# Nanobody design against filamentous hemagglutinin

The target is filamentous hemagglutinin from Pasteurellaceae.

Target sequence: MSTGAENIALYPKLKEQLAIENLHNVVTKNPVLEHAAFGKGNLTINGIFSRQEVDRLAQEWVGNGAIRNSDGGLTSADGTRRYRPAKNKSNSPYAITGVQANFERITQTYDKNKGKYIEKSESNLHFNVKE

Starting nanobody, numbered sequentially along the chain: QVQLQESGGGLVQPGGSLRLSCAASGFTISNTLMGWFRQAPGKEREFVAASVASVGKTNYADSVKGRFTISTDNAKNTVYLQMNSLNSGDTAVYYCAAGGPFAEDVLNLDEWDYWGQGTQVTVSS

Co-folded model of the target and the binder:
């Protein structure tokens, strides 16, 4: 119950296990997101998607309680899944249509030089978008 | 240990051609962002060409588009730059570069983790 949420804050190993379970649940419902959930590095999903399709997948990827980022993207409540909305990427050799959205698995890492936690990408799944 | 070794530079007359080679070791180039940059004396290092062989898309600077071709030989773990119709504006040290695991913006120099030592190309009358 309420102690479960408090235990997640106190026990990093449990937090990690729940994050992995969230990834499995997302992929079970949305197999197209498998490489975002369990891949590494820059990845591209086959096919071309509408903005409406990627908007729906974004909600599934980040889940309930997501935080809106300053760039218009979303970060999951547990901080492990990030969506960056479709934008022009004329300088990317991954961007076949020139417009891509991104689905990322991330970790939070303390940066001593900045005195704060920063996000580090573990996977970055590119969706080529048209319209 | 990641290493990039350029070769094939030299002196060439205007209108001539050269092929640069970049042998990579310590990683496999097929899924890595690979690119060529150049730097003339007194100028900033500028983007020339890039590709990710497994994706098959190439990117070129406007100044070389149609004249330069980037290609790869995965069996030799080598990336090439074929330079045709050379002019004096192409005189520079040419650098091979490899992007980090999340590199995708060819113009962002911070995303290029590894650099060769460069090979000189001189186009003279």

All structures and binding outcomes here are computed predictions, and none has been tested by experiment.

## CDR2 and CDR3 at the target's loop

Q: Should V52I+E104K be considered a downgrade from the template, our best design so far?

A: Yes, a predicted downgrade, with no reliable binding pose. In the template, CDR2's V52 rests against target P93 and Y94. CDR3's E104 forms a salt bridge with target K89, hydrogen-bonds to S92 and H126, and lies against Y94. Lysine would put like charges together, a plausible cause, although V52I may contribute.

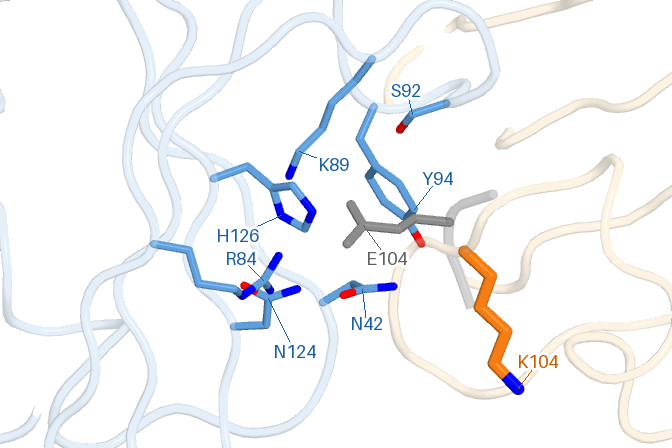
E104K overlaid on the template's pose near target K89, Y94 and H126, with the old side chain gray, the new one orange and target residues blue. These views use one predicted model apiece and draw its polar contacts as dashes; some don't hold up in repeat predictions, and the text doesn't count them.

Q: Is the predicted effect of N59Y+D105E on affinity enhancing, neutral or detrimental?

A: Detrimental, and the pose becomes uncertain. N59 in CDR2 sits against target P93, while D105 in CDR3 only grazes target N91. A rigid tyrosine ring may fit poorly beside that loop, but this pair alone cannot assign blame.

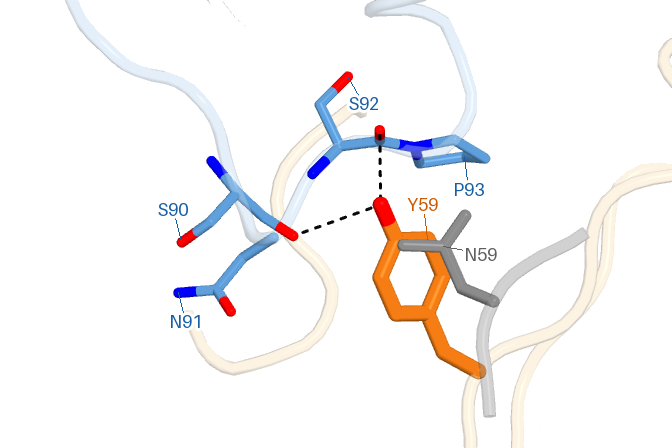
N59Y beside target S90, N91, S92 and P93.

## Contacts around target N42 and the strands

Q: L33F+P101R and the template are predicted to bind about equally. True or false?

A: False; the variant fares worse and finds no convincing pose. CDR1's L33 touches target P93, and CDR3's P101 makes a backbone-to-backbone hydrogen bond with target N42. Phenylalanine might crowd the first contact, or losing proline's stiffness might disturb the second.

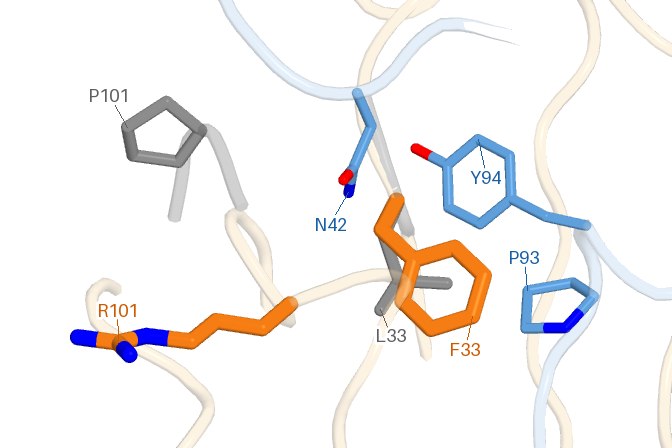
L33F+P101R superimposed on the template's pose, with target N42, P93 and Y94.

Q: Does V55A+F102N compromise predicted binding?

A: Yes, and the variant cannot be placed with confidence. V55 in CDR2 leans on target Y94. F102 in CDR3 spreads over target G41 and the strand from S121 to N124. Both edits give up nonpolar surface, so either could weaken the packing.

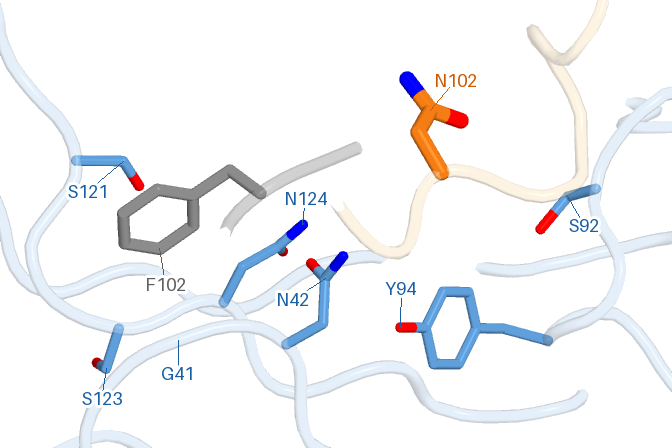
F102N overlaid on the template's pose near target G41, N42, S123 and N124.

Q: Would F102V alone count as a step down?

A: Yes, a predicted step down, again without a dependable pose. Valine is hydrophobic but short and branched. Covering target G41 and the neighbouring strand seems to take the reach and flat face of the binder's phenylalanine.

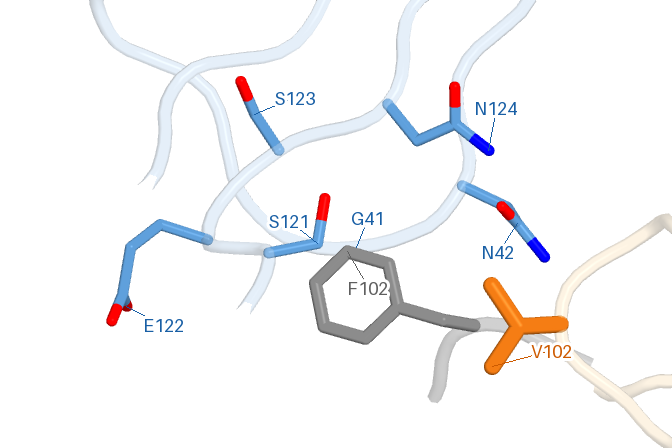
F102V laid onto the template's pose beside target G41, N42 and S121 to N124.

## CDR2, CDR3 and their surroundings

Q: How would you classify T58A for predicted affinity: enhancing, neutral or detrimental?

A: Strongly enhancing, and it becomes the template. Neither threonine nor alanine at this CDR2 position keeps contact with the target. The adjacent binder residue K57 gains packing against target I96, while binder V52 loses its contact with target P93. CDR2 may settle differently, but these shifts hardly explain so large a gain.

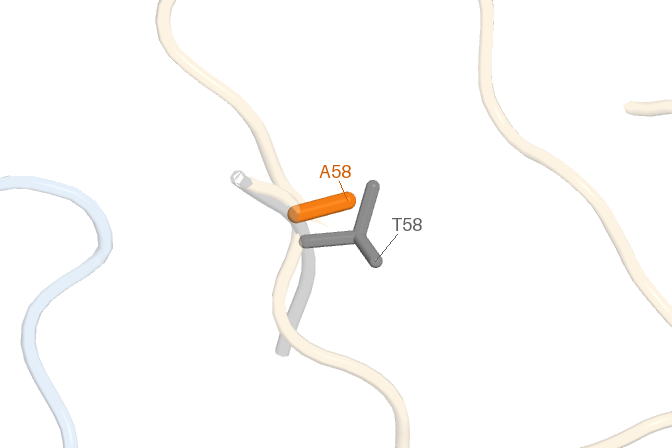
T58A, with no target residue close enough to draw.

Q: True or false: A103Y+E104H is expected to bind about as well as the template?

A: False; it is far worse, with no trustworthy pose. CDR3's A103 hydrogen-bonds through its backbone to target N42, where tyrosine would add considerable bulk. Histidine removes the negative charge that E104 offers target K89 and could upset its bonds to S92 and H126. The edits' separate effects are unknown.

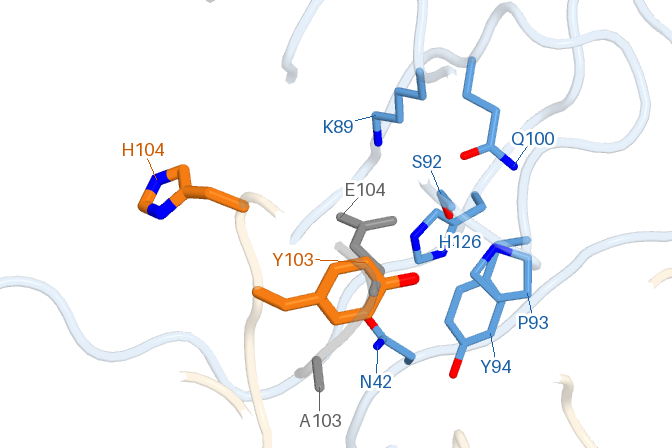
A103Y+E104H on the template's pose, among target N42, K89, Y94 and H126.

Q: Does L107G hurt modelled binding?

A: Yes, it does. CDR3's L107 lies against target N91, and glycine keeps no lasting contact there. Binder K57 also loses its packing on target I96. Leucine probably both covers the edge of the target's loop and helps steady the binder against it.

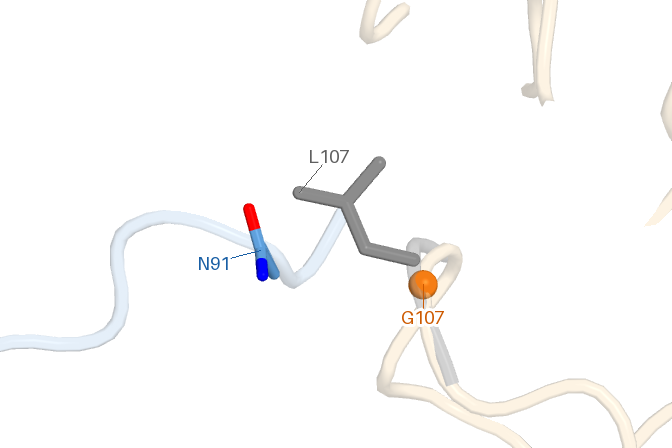
L107G next to target N91.

Q: Should we regard P101F as a downgrade?

A: Yes, a large predicted one, leaving the pose unresolved. Phenylalanine could in principle keep a backbone bond to target N42, but it lacks the ring that restricts proline's backbone. The arginine tried earlier lacks it too, so P101 may serve to shape CDR3, though crowding is also possible.

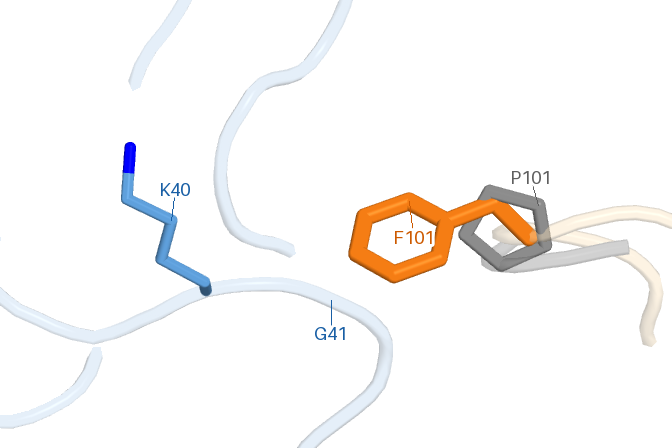
P101F near target K40 and G41.

Q: Enhancing, neutral or detrimental: what is predicted for A53G+N59L?

A: Enhancing, and both CDR2 edits join T58A in the template. Position 53 has no stable target contact before or after. N59 touched only target P93, whereas L59 lies along N91, S92 and P93. Binder V52 regains P93 and E104 packs against target S92, although K57 loses its hydrogen bond to the S92 backbone.

Leucine, nonpolar and more adaptable than the earlier tyrosine, may suit the loop's surface. Glycine could also help by letting CDR2 adjust, so neither edit earns sole credit.

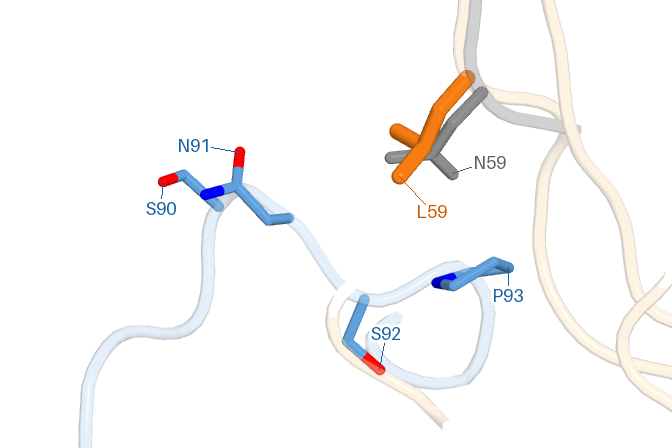
N59L alongside target S90, N91, S92 and P93.

## Along CDR3

Q: F102G leaves predicted binding about unchanged. True or false?

A: False; it is far worse, and no credible pose emerges. In this template, F102 covers target G41 and S121 to N124, and its backbone hydrogen-bonds to N42. Glycine removes the ring and loosens the backbone. As with valine and asparagine, lost packing surface is a likely problem.

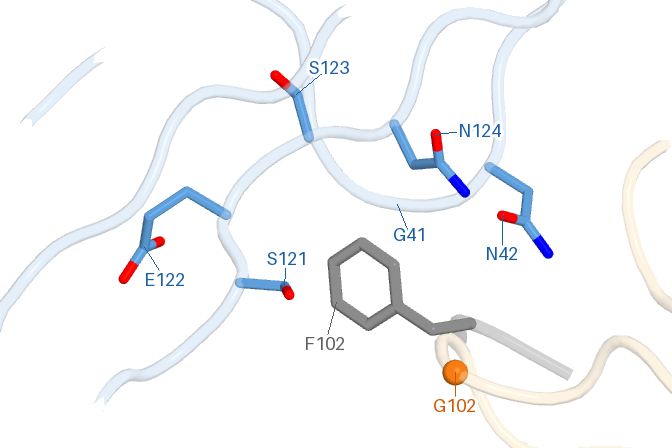
F102G superimposed on the template's pose, facing target G41, N42 and S121 to N124.

Q: Does D105E by itself compromise computed binding?

A: No, it roughly matches the template, which keeps D105. Aspartate brushes target N91, and the longer glutamate brushes K89 as well. The charge is retained and the contacts stay marginal, which may explain the tolerance. This casts suspicion on N59Y in the earlier pair, although that template was different.

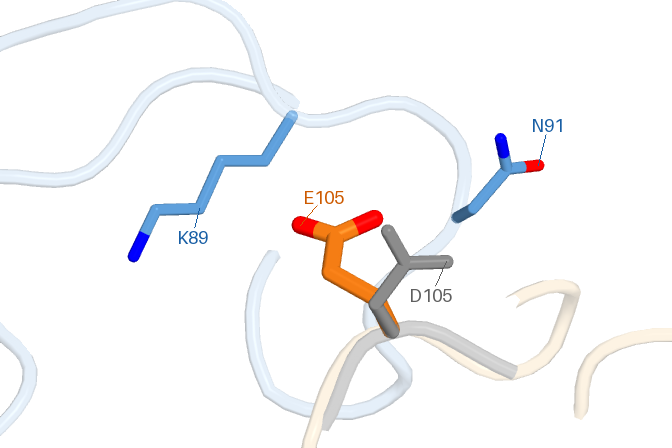
D105E near target K89 and N91.

Q: Is A103T a step backward?

A: Yes, a large one in the prediction, with no secure pose. A103 bonds to target N42 through its backbone, which threonine also has. The branched side chain may crowd the interface or bend CDR3 out of position. The earlier tyrosine result is consistent with a need to stay small.

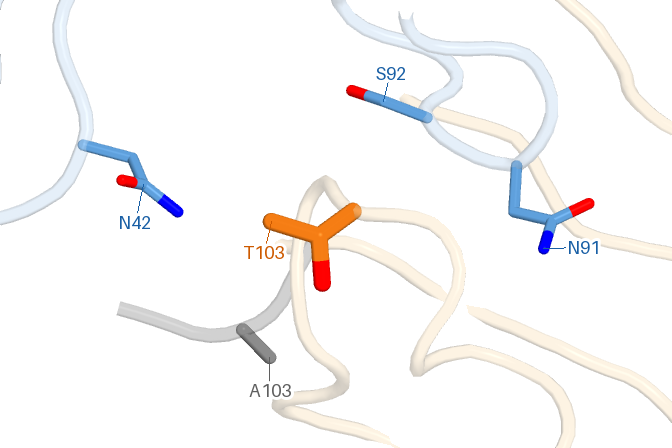
A103T overlaid on the template's pose near target N42, N91 and S92.

Q: Is V106F expected to be enhancing, neutral or detrimental?

A: Strongly detrimental, and the pose is in doubt. V106 packs against target N91 and P93 while its backbone hydrogen-bonds to that of N91. Such a bond needs a close approach, which a bulky ring may prevent.

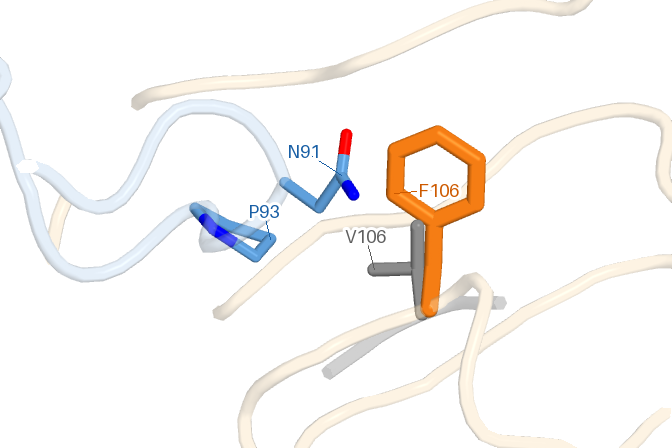
V106F beside target N91 and P93.

Q: True or false: F102V+E104N is predicted to bind on a par with the template?

A: False; it is far worse and has no reliable pose. Valine gives up the ring that covers the target's strand. Asparagine, shorter and uncharged, cannot reproduce E104's salt bridge to target K89 and may fall short of H126. F102V was already harmful alone on an earlier template, so the cost of E104N remains unclear.

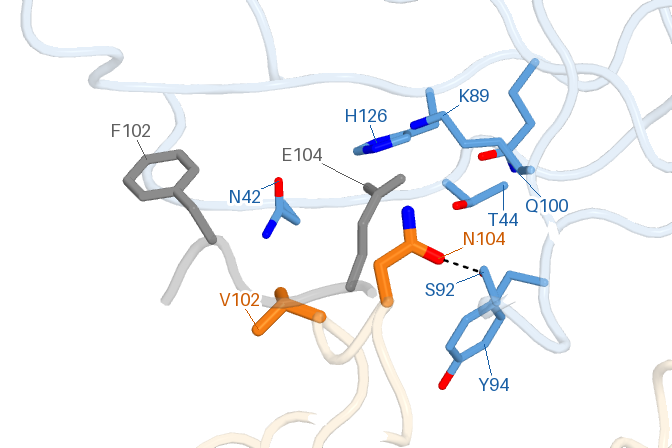
F102V+E104N, with target N42, K89, Y94 and H126 among the residues drawn.

Q: Does W112Y compromise predicted binding?

A: No, it is an improvement and enters the template. Neither aromatic residue maintains a target contact. Elsewhere, binder E104 gains a hydrogen bond to target Q100, and binder L33 loses touch with target P93. The smaller ring may let CDR3 shift, though the contacts do not establish how.

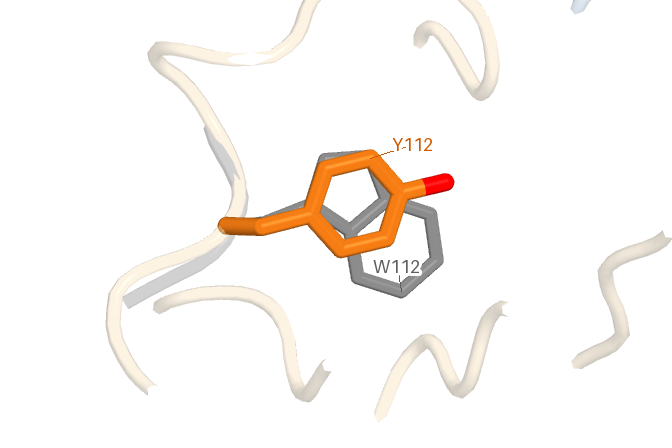
W112Y, with no target residue near enough to show.

## The whole interface

The best design carries A53G+T58A+N59L+W112Y. It is predicted to bind far better than the start, with moderate confidence in its interface.

Final sequence: QVQLQESGGGLVQPGGSLRLSCAASGFTISNTLMGWFRQAPGKEREFVAASVGSVGKALYADSVKGRFTISTDNAKNTVYLQMNSLNSGDTAVYYCAAGGPFAEDVLNLDEYDYWGQGTQVTVSS

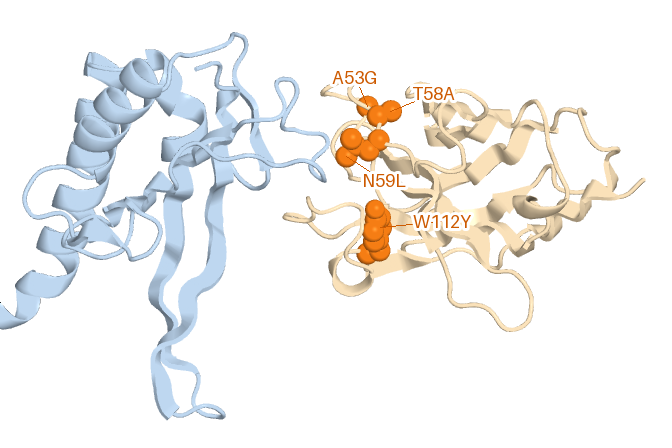
The final complex, with the target pale blue, the binder pale orange and side chains that differ from the start as orange spheres.

The predictions favor a binder that grips the target's K89–I96 loop and the strands beside it. In CDR2, valines at 52 and 55 and leucine at 59 provide nonpolar cover from target N91 to Y94. Binder K57 packs against target P93 and I96 and hydrogen-bonds to the A95 backbone.

In CDR3, they favor proline at 101, phenylalanine at 102 for the target's strand, and a small alanine at 103 by target N42. Compact V106 and the larger L107 suit target N91. Glutamate is the best-supported choice at 104, although it was never edited alone. In the final model it hydrogen-bonds to target S92, Q100 and H126, while the earlier K89 salt bridge is no longer evident.

The predictions discourage shrinking the binder's F102 or L107, enlarging A103 or V106, and replacing P101. With less certainty, they also discourage tyrosine at 59 and losing the acid at 104. Either acid is tolerated at 105. Positions without direct contact deserve attention too: alanine at 58 and tyrosine at 112 each improve predicted binding, presumably through the way the binder's loops sit.